Substitutions in a minibinder designed against a glutathione S-transferase-related transmembrane protein

The target was a glutathione S-transferase-related transmembrane protein from Bacillales, or possibly one domain of it.

Target sequence: MGNNLNQSFEITRVFNSPRELVFKAWTELEHFAKWWGPKGSTLEVVKMDAQSGGTLLGFQTSPDGNLVMWRKFEYQEVVDPEKVTYIQSFSDEQGNTIRAPFSTSWPLEILNIITFEDSKGKTVLKLKGYPMNASAEEQESYNGMAPKLQQDLEETFDKLADYLVFLS

Starting minibinder sequence: MSAEEVVRRAAENALEVALERGGDEDELVEYFRYALAFFEPSDEVEEYMRREGPEVIEYLREELRRRRR

Modelled complex:
Amino acid sequence: MGNNLNQSFEITRVFNSPRELVFKAWTELEHFAKWWGPKGSTLEVVKMDAQSGGTLLGFQTSPDGNLVMWRKFEYQEVVDPEKVTYIQSFSDEQGNTIRAPFSTSWPLEILNIITFEDSKGKTVLKLKGYPMNASAEEQESYNGMAPKLQQDLEETFDKLADYLVFLS
Amino acid sequence: MSAEEVVRRAAENALEVALERGGDEDELVEYFRYALAFFEPSDEVEEYMRREGPEVIEYLREELRRRRR
């Protein structure tokens, strides 16, 4: 049964940078790897092709350096400089989709839609997250994580803001 | 959430993962470490694990054995 009760997660952040620069930070490997992830984590990007049908494969390392967690993005729609859409999942080292190693109920795949709107030379970034084909349990797990997702993304966007200052 | 609560939740998640995916006791401990590292890491959780970690891990191993019997 399709679940018509899916809820999206949503966060908005204003960056003091032109959207063309913010968009580049999201779509170019040498930039994306520098800022993506909550405070204390690192991201190593093995490959990145941020265009429709392209893929990102990389891994996050835990703050203590002892564990690695592989991530995959499957880019759906990439419209320079206004929109990036991808399906994110955990993966093995070869890019095969796997479930989260820490939860039976975390959704297998999450659609992220990011839009970049120009506002008088600044960027209004909106990110929405939708669990895909999620069971009721998986949807509830995702919804229950909203405060954690908010915190993680605020930390991530703080790193992006600092990185954008560095680039300007 | 207290460090004890974070650790208890991580332990419960790890046990559920191991039971669902058929992992052995070593894989159970690995799932637990992933849950701790990526859910709510903090100095308080790390300190709690330094004190109580061995007992939590022994509990997890015993609970996995019990549920498979």

All structures and binding effects described here were computed, and none was measured.

The first step combined Arg21→Met in binder helix 1 with Tyr34→Val in helix 2. Arg21 had hydrogen-bonded to the backbone of target Ala100 and Ser103, while Tyr34 had rested against target Leu67 and Pro101 and bonded to the Val68 backbone. As modeled, the pair appeared to impair binding, and the starting design remained the baseline. The variant could not be placed reliably on the target, but neither new side chain can donate a hydrogen bond, which may have contributed.

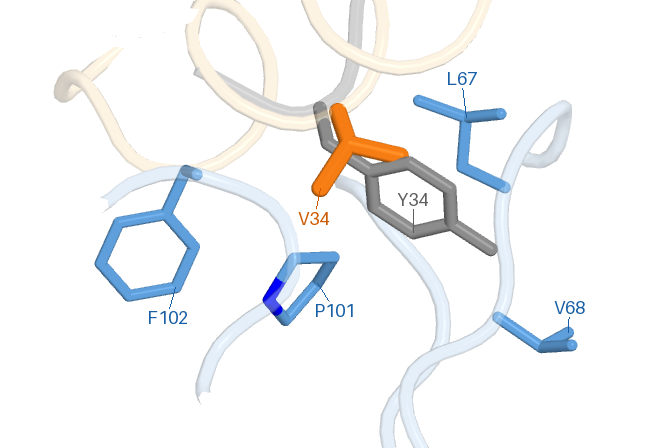
Tyr34→Val is overlaid on the earlier pose near target Leu67, Val68, Pro101 and Phe102, with the old side chain gray, the new one orange and target residues blue. Here and below, any dashes link polar atoms that lie close in one sampled model; the text counts only contacts that most of the models share.

Step 2 introduced Val17→Asn in helix 1 and Phe38→Asp in helix 2. Val17 had contacted target Ser103 and Thr104, and Phe38 had lain against target Thr61, Ser62, Leu67 and Met69. Predicted recognition of the target was poorer than in the baseline, which was kept. No dependable binding geometry emerged. Both substitutions put polar groups at nonpolar contact positions, where shedding water would probably be costly.

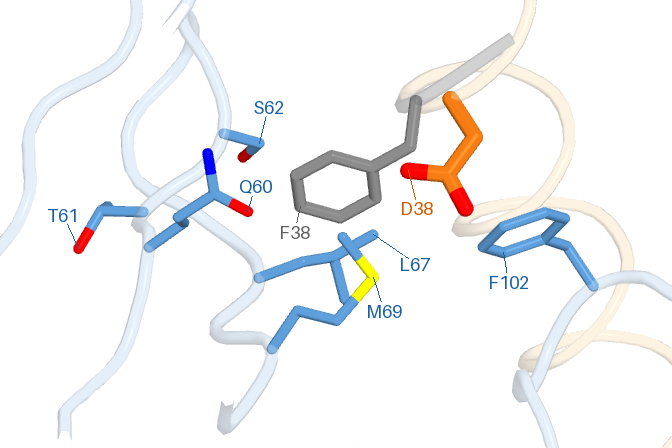
Phe38→Asp is superimposed on the earlier pose beside target Gln60, Thr61, Ser62, Leu67, Met69 and Phe102.

Step 3 paired Glu20→Ile in helix 1 with Ala37→Pro in helix 2. Glu20 had leaned on target Thr104, and Ala37 had grazed target Ser62, Pro63 and Leu67. For this binder, the pair was predicted to hinder binding and was dropped. The variant's position on the target was uncertain. Proline may have distorted helix 2, although its effect was not separated from that of Ile20.

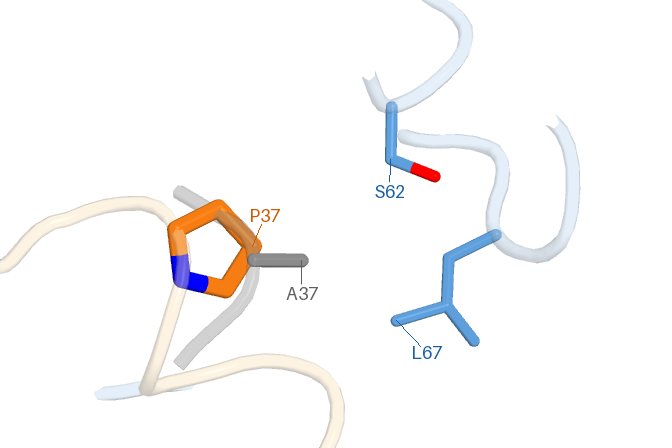
Ala37→Pro is laid onto the earlier pose next to target Ser62 and Leu67.

Step 4 made Tyr34→Phe and Phe39→Tyr in helix 2. Tyr34 had supplied the bond to target Val68, while Phe39 had contacted target Phe102 and Met145 and bonded through its own backbone to target Lys148. In silico, affinity was about unchanged, and the baseline stood. Phe34 lost the hydrogen bond but lay against target Leu67, Val68, Met69 and Pro101, whereas Tyr39 only brushed Lys148. Either the lost interactions mattered little or the substitutions offset each other.

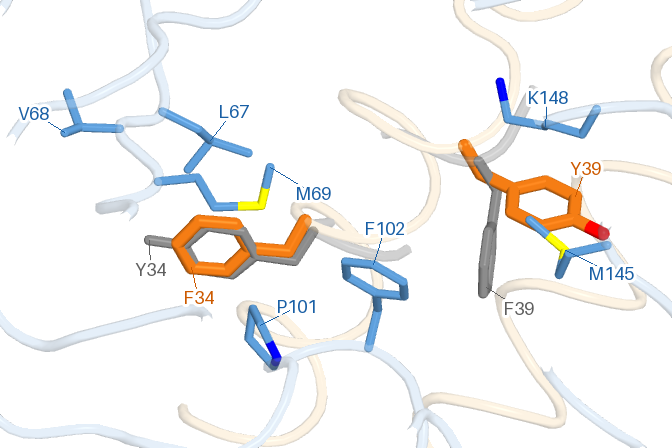
Tyr34→Phe and Phe39→Tyr are shown with target Leu67, Val68, Met69, Pro101, Phe102, Met145 and Lys148.

In step 5, Phe39→Leu alone replaced the ring that had rested on target Phe102 and Met145. The modeled substitution appeared to enhance binding greatly, and the variant became the baseline. Leu39 itself made only marginal contact with target Met145 and Lys148. However, binder Tyr34 gained packing against target Val68 and Phe102, and binder Phe38 gained target Phe102 while losing Met69. The smaller side chain may have let its neighbors settle more favorably around Phe102.

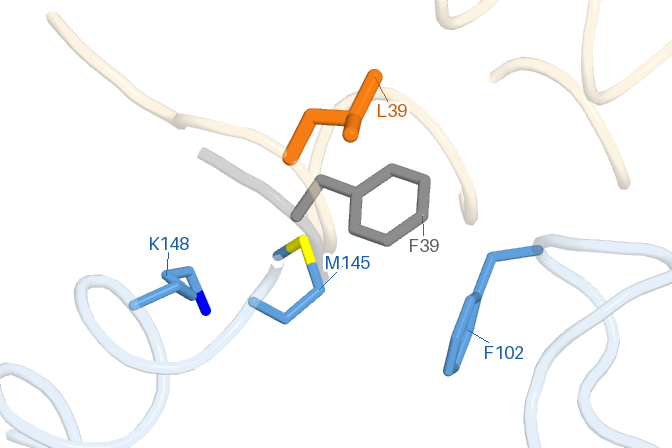
Phe39→Leu is shown with target Phe102, Met145 and Lys148.

Step 6 tested Leu60→Phe in helix 3, where leucine had made no persistent contact with the target. Computed recognition was far poorer than in the baseline, and Leu60 was retained. No reliable complex was obtained, and interface contacts did not explain the loss. The larger ring may have disturbed the binder's own fold.

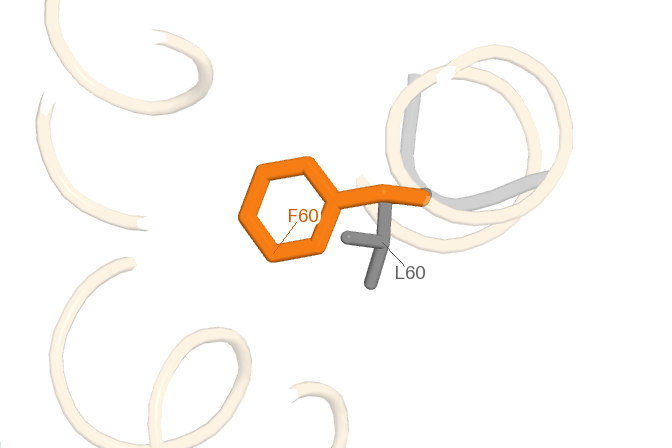
Leu60→Phe is overlaid on the earlier pose, with no target residue near enough to be drawn.

Step 7 combined Asn13→Glu in helix 1 with Pro41→Gly in a binder loop. Asn13 had hydrogen-bonded to the backbone of target Phe102, and Pro41 had skimmed target Lys148. The pair was predicted to hinder binding and was not kept. Glu13 lightly touched target Phe102, Ser103 and Thr104, Gly41 had no lasting contact, and binder Arg33 gained packing against target Leu67. The missing bond or a more flexible loop could have been responsible.

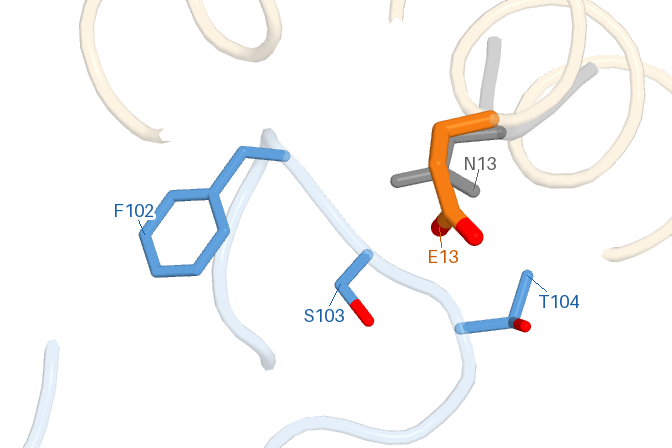
Asn13→Glu is shown beside target Phe102, Ser103 and Thr104.

Step 8 examined Arg33→Trp in helix 2, where arginine had just reached target Leu67. In silico, the substitution lowered affinity, and the baseline was unchanged. Trp33 did pack against Leu67, so the contacts did not account for the decline.

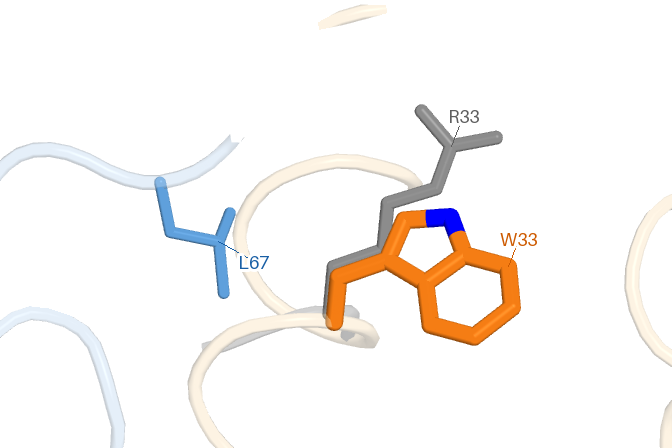
Arg33→Trp is shown beside target Leu67.

Step 9 joined Asn13→Glu to Tyr31→Ala in helix 2. Asn13 had bonded to the target Phe102 backbone, and Tyr31 had grazed target Pro101. As modeled, the combination appeared to impair binding and was discarded. Both new residues only brushed the target loop around Phe102. Binder Val17 gained Phe102, while binder Phe38 left target Phe102, Trp106 and Met145 for Gln60 and Thr61. That rearrangement may have been unfavorable, but it could not be assigned to either substitution.

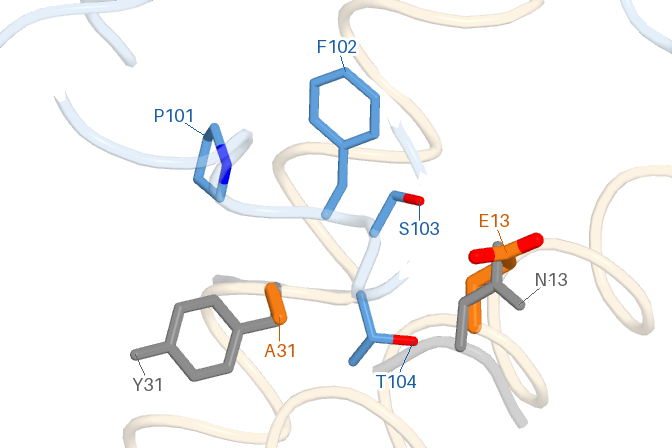
Asn13→Glu and Tyr31→Ala are shown with target Pro101, Phe102, Ser103 and Thr104.

Step 10 introduced Ala37→Asp and Phe38→Leu. Ala37 had lightly contacted target Leu67 and Lys148, and Phe38 had nestled against target Phe102, Trp106 and Met145. Predicted recognition was far poorer than in the baseline, and neither substitution was kept. The variant had no well-defined placement. Removing the ring from a hydrophobic patch and putting a charge beside that patch were both plausible causes.

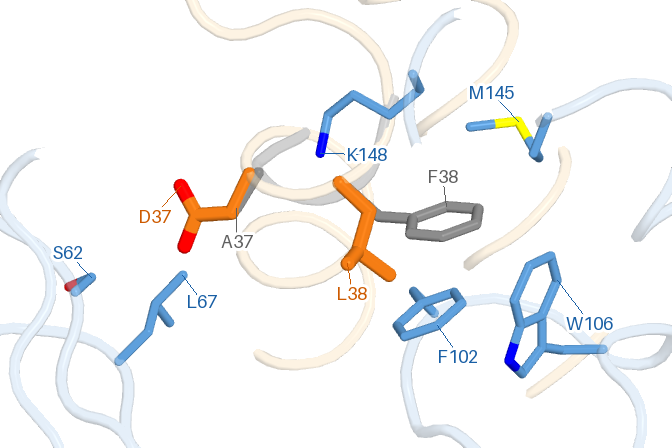
Phe38→Leu and Ala37→Asp are superimposed on the earlier pose near target Ser62, Leu67, Phe102, Trp106, Met145 and Lys148.

In step 11, Arg33→Ala shortened the side chain that had skimmed target Leu67. For this binder, the substitution was predicted to be roughly binding-neutral, and Arg33 stayed. Ala33 packed against Leu67, and the result suggested that the length and charge of arginine contributed little here.

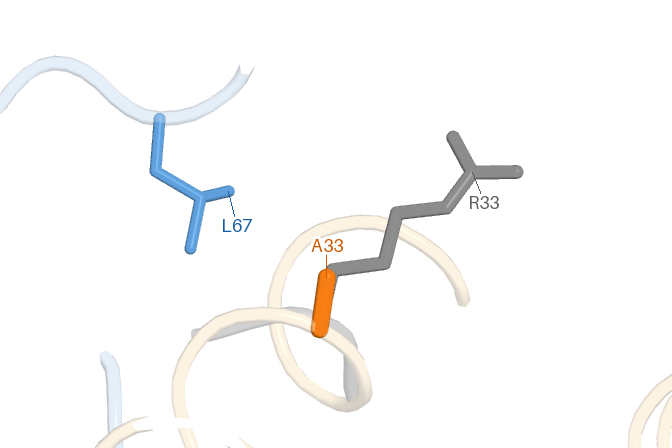
Arg33→Ala is shown beside target Leu67.

Step 12 combined Tyr31→Ala with Ala37→Trp. The old residues had made only glancing contacts, Tyr31 with target Pro101 and Ala37 with target Leu67 and Lys148. In silico, the pair raised affinity, and both substitutions entered the baseline. Ala31 remained at the margin of target Pro101 and Phe102, whereas Trp37 spread across target Gln60, Thr61, Ser62, Pro63, Leu67 and Met69. The indole probably covered surface that alanine could not reach, although this step did not separate the two substitutions.

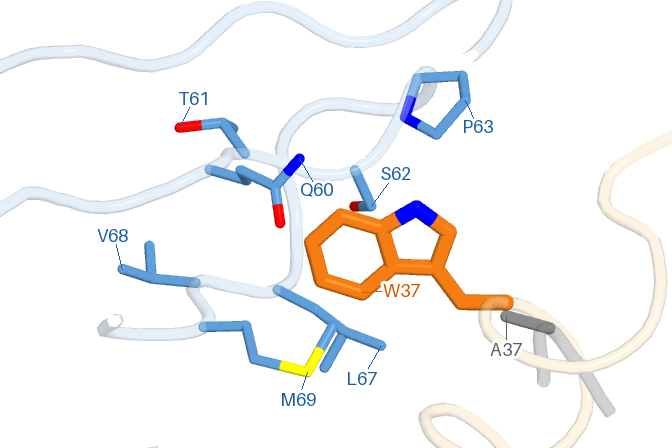
Ala37→Trp is shown with target Gln60 to Pro63 and Leu67 to Met69.

In step 13, Trp37→Gln alone replaced the indole lying across target Gln60 to Pro63, Leu67 and Met69. The modeled substitution appeared to impair binding severely, and Trp37 was retained. Gln37 made only faint contact with target Pro63, Leu67 and Lys148. Because binder Ala31 was still present, this comparison isolated position 37 and supported the value of a broad ring there.

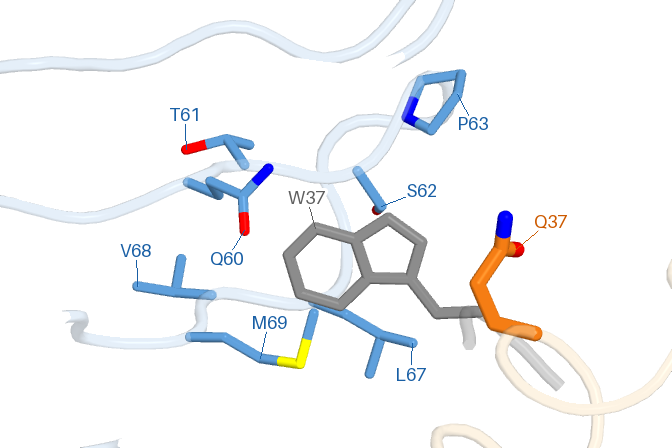
Trp37→Gln is shown with target Gln60 to Pro63 and Leu67 to Met69.

Step 14 made Glu20→Leu and Arg21→Val. Glu20 had contacted target Thr104, and Arg21 had bonded to the backbone of target Ala100 and Ser103. Computed recognition was far poorer than in the baseline, which was kept. Leu20 preserved the Thr104 contact, but Val21 no longer engaged the target consistently. Loss of the arginine's reach and hydrogen bonds was the likelier cause, though it was not tested alone.

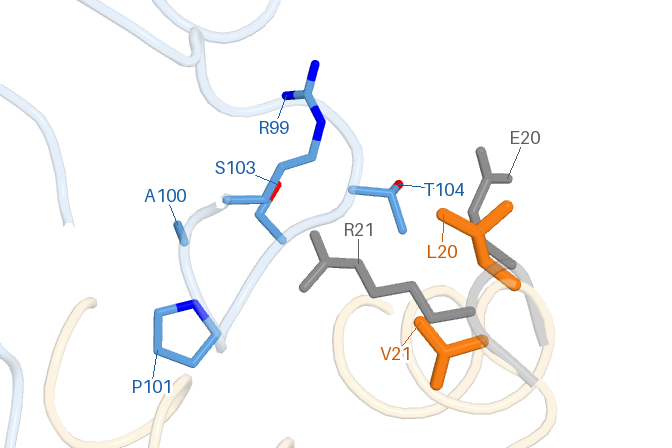
Arg21→Val and Glu20→Leu are shown with target Arg99, Ala100, Pro101, Ser103 and Thr104.

Step 15 paired Glu20→Arg with the reversion Leu39→Phe. Glu20 had rested on target Thr104, and Leu39 had brushed target Met145 and Lys148. The pair was predicted to hinder binding and was dropped. Arg20 kept Thr104, binder Glu16 joined it there, and Phe39 packed against Met145. However, binder Asn13 lost its bond to target Phe102, and binder Tyr34 lost target Met69. Consistent with step 5, a ring at position 39 may have compromised contacts elsewhere, although Arg20 could also have contributed.

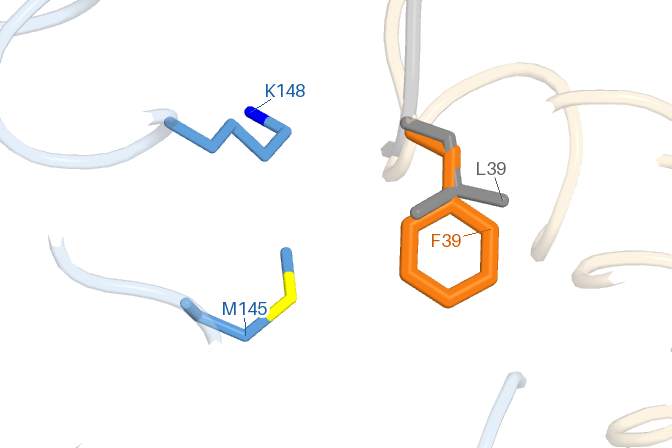
Leu39→Phe is shown beside target Met145 and Lys148.

Step 16 introduced Asn13→Glu and Tyr34→Thr. Asn13 had bonded to target Phe102, while Tyr34 had contacted target Leu67, Val68, Met69, Pro101 and Phe102 and bonded to the Val68 backbone. In silico, the pair lowered affinity, and the baseline stood. Thr34 retained only Met69 and Phe102. Binder Glu13 and Glu16 hydrogen-bonded to target Ser103 and Thr104, respectively, and binder Val17 gained Phe102. These additions apparently did not make up for the shorter reach at position 34 and the lost backbone bonds.

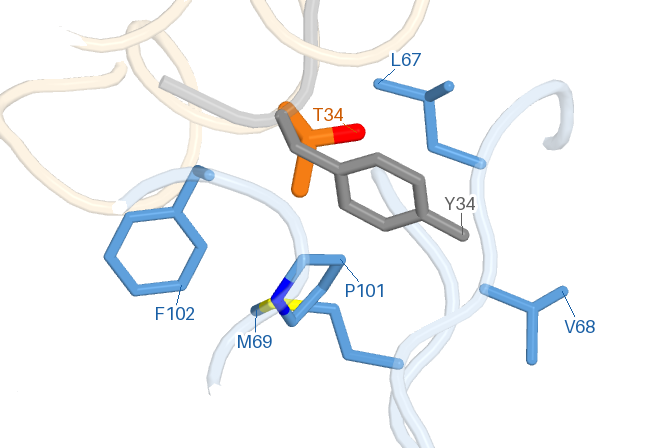
Tyr34→Thr is shown with target Leu67, Val68, Met69, Pro101 and Phe102.

Step 17 combined Tyr34→Lys with Glu40→Asp in the binder loop. Tyr34 had bridged the target segments around Val68 and Pro101, whereas Glu40 had made no sustained contact. As modeled, the pair appeared to enhance binding, and both substitutions joined the baseline. Lys34 lay along target Leu67, Met69, Pro101 and Phe102 and kept the Val68 backbone bond, while Asp40 grazed target Lys148. Binder Val17 exchanged target Thr104 for Phe102, and binder Asn13 lost its hydrogen bond. Lysine's methylene chain and amine probably stood in for the ring and hydroxyl, but the contacts did not reveal which substitution produced the gain.

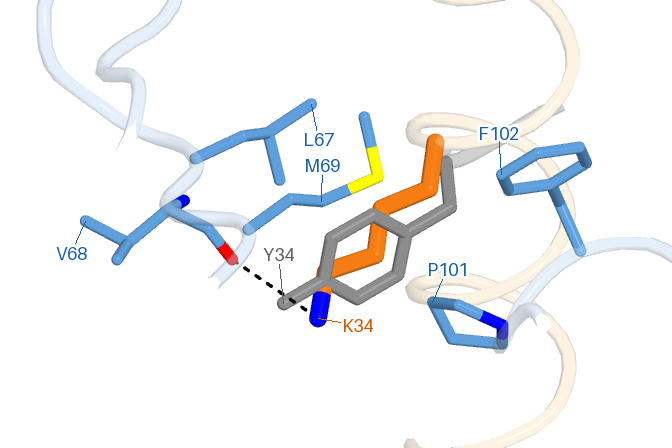
Tyr34→Lys is shown with target Leu67, Val68, Met69, Pro101 and Phe102.

Step 18 tested Arg21→His with Leu39→His. Arg21 had bonded to the backbone of target Ala100 and Ser103, and Leu39 had by now settled against target Met145. Predicted recognition was far poorer than in the baseline, and the variant was discarded. His39 kept Met145 and formed a backbone bond to target Lys148, against which binder Asp40 also packed, but His21 had no stable contact. As in step 14, the lost arginine bonds were a likely cause, and a ring at position 39 may have added to the cost.

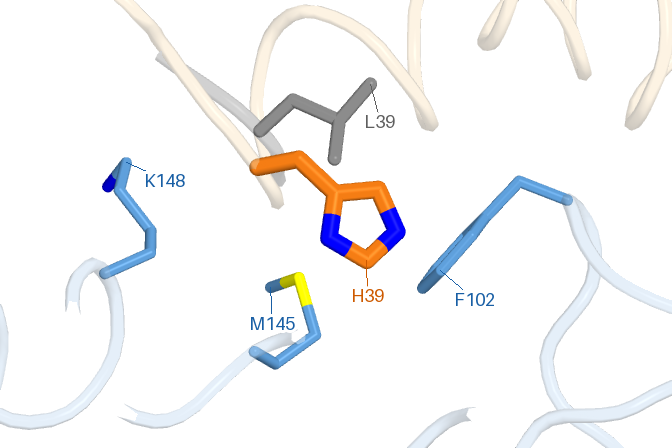
Leu39→His is shown with target Phe102, Met145 and Lys148.

Step 19 made the reversions Lys34→Tyr and Trp37→Ala. Lys34 had contacted target Leu67, Met69, Pro101 and Phe102 and bonded to Val68, and Trp37 had covered target Gln60 to Pro63 and Leu67 to Met69. The pair was predicted to hinder binding greatly and was not adopted. Tyr34 reproduced the lysine's contacts, whereas Ala37 only skimmed Met69. Together with step 13, this pointed to the missing indole as the probable main cause.

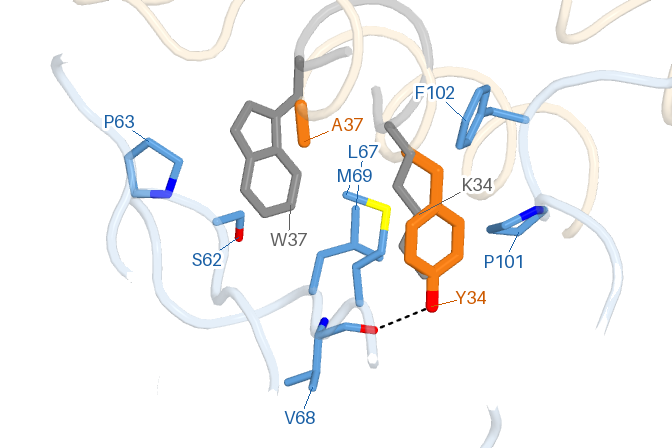
Lys34→Tyr and Trp37→Ala are shown with target Ser62, Pro63, Leu67, Val68, Met69, Pro101 and Phe102.

The best design overall was that of step 17, which carried Tyr31→Ala, Tyr34→Lys, Ala37→Trp, Phe39→Leu and Glu40→Asp. It was predicted to bind far better than the starting design, and its interface was modeled with confidence.

Final minibinder sequence: MSAEEVVRRAAENALEVALERGGDEDELVEAFRKALWFLDPSDEVEEYMRREGPEVIEYLREELRRRRR

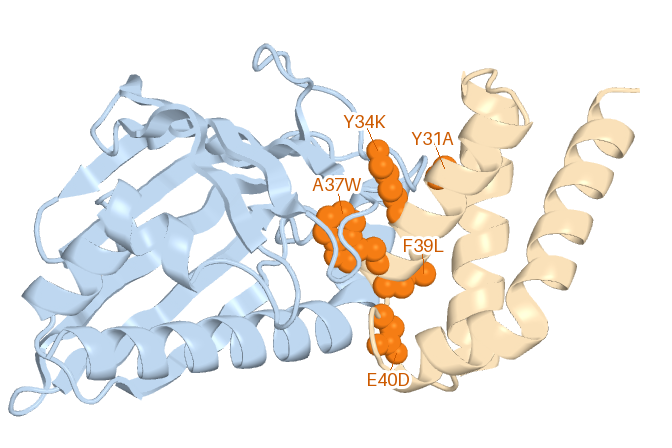
The final complex is shown with the target pale blue, the binder pale orange and side chains that differ from the start as orange spheres.

Overall, the predictions favored a binder that packed helix 2 against largely nonpolar target surface and offered hydrogen-bond donors to the target backbone. At binder position 37 they favored tryptophan, covering target Gln60 to Pro63 and Leu67 to Met69, and at position 39 they favored leucine over phenylalanine beside target Met145. Single substitutions supported both preferences. Evidence from paired substitutions favored phenylalanine at position 38 against target Phe102, Trp106 and Met145, and a long side chain at position 34 spanning target Leu67 and Pro101. Lysine and tyrosine there also bonded to target Val68, although step 4 suggested that this bond was dispensable. On helix 1, the favored designs kept Arg21 for the backbone of target Ala100 and Ser103, with binder Val17 and Glu20 resting on the same loop.

The predictions disfavored glutamine at binder position 37, tryptophan at position 33 and phenylalanine at position 60, away from the interface. They also disfavored every variant that replaced Arg21 or Phe38, placed valine or threonine at position 34, put proline or aspartate at position 37, or carried Glu13, although each of those changes was made alongside another.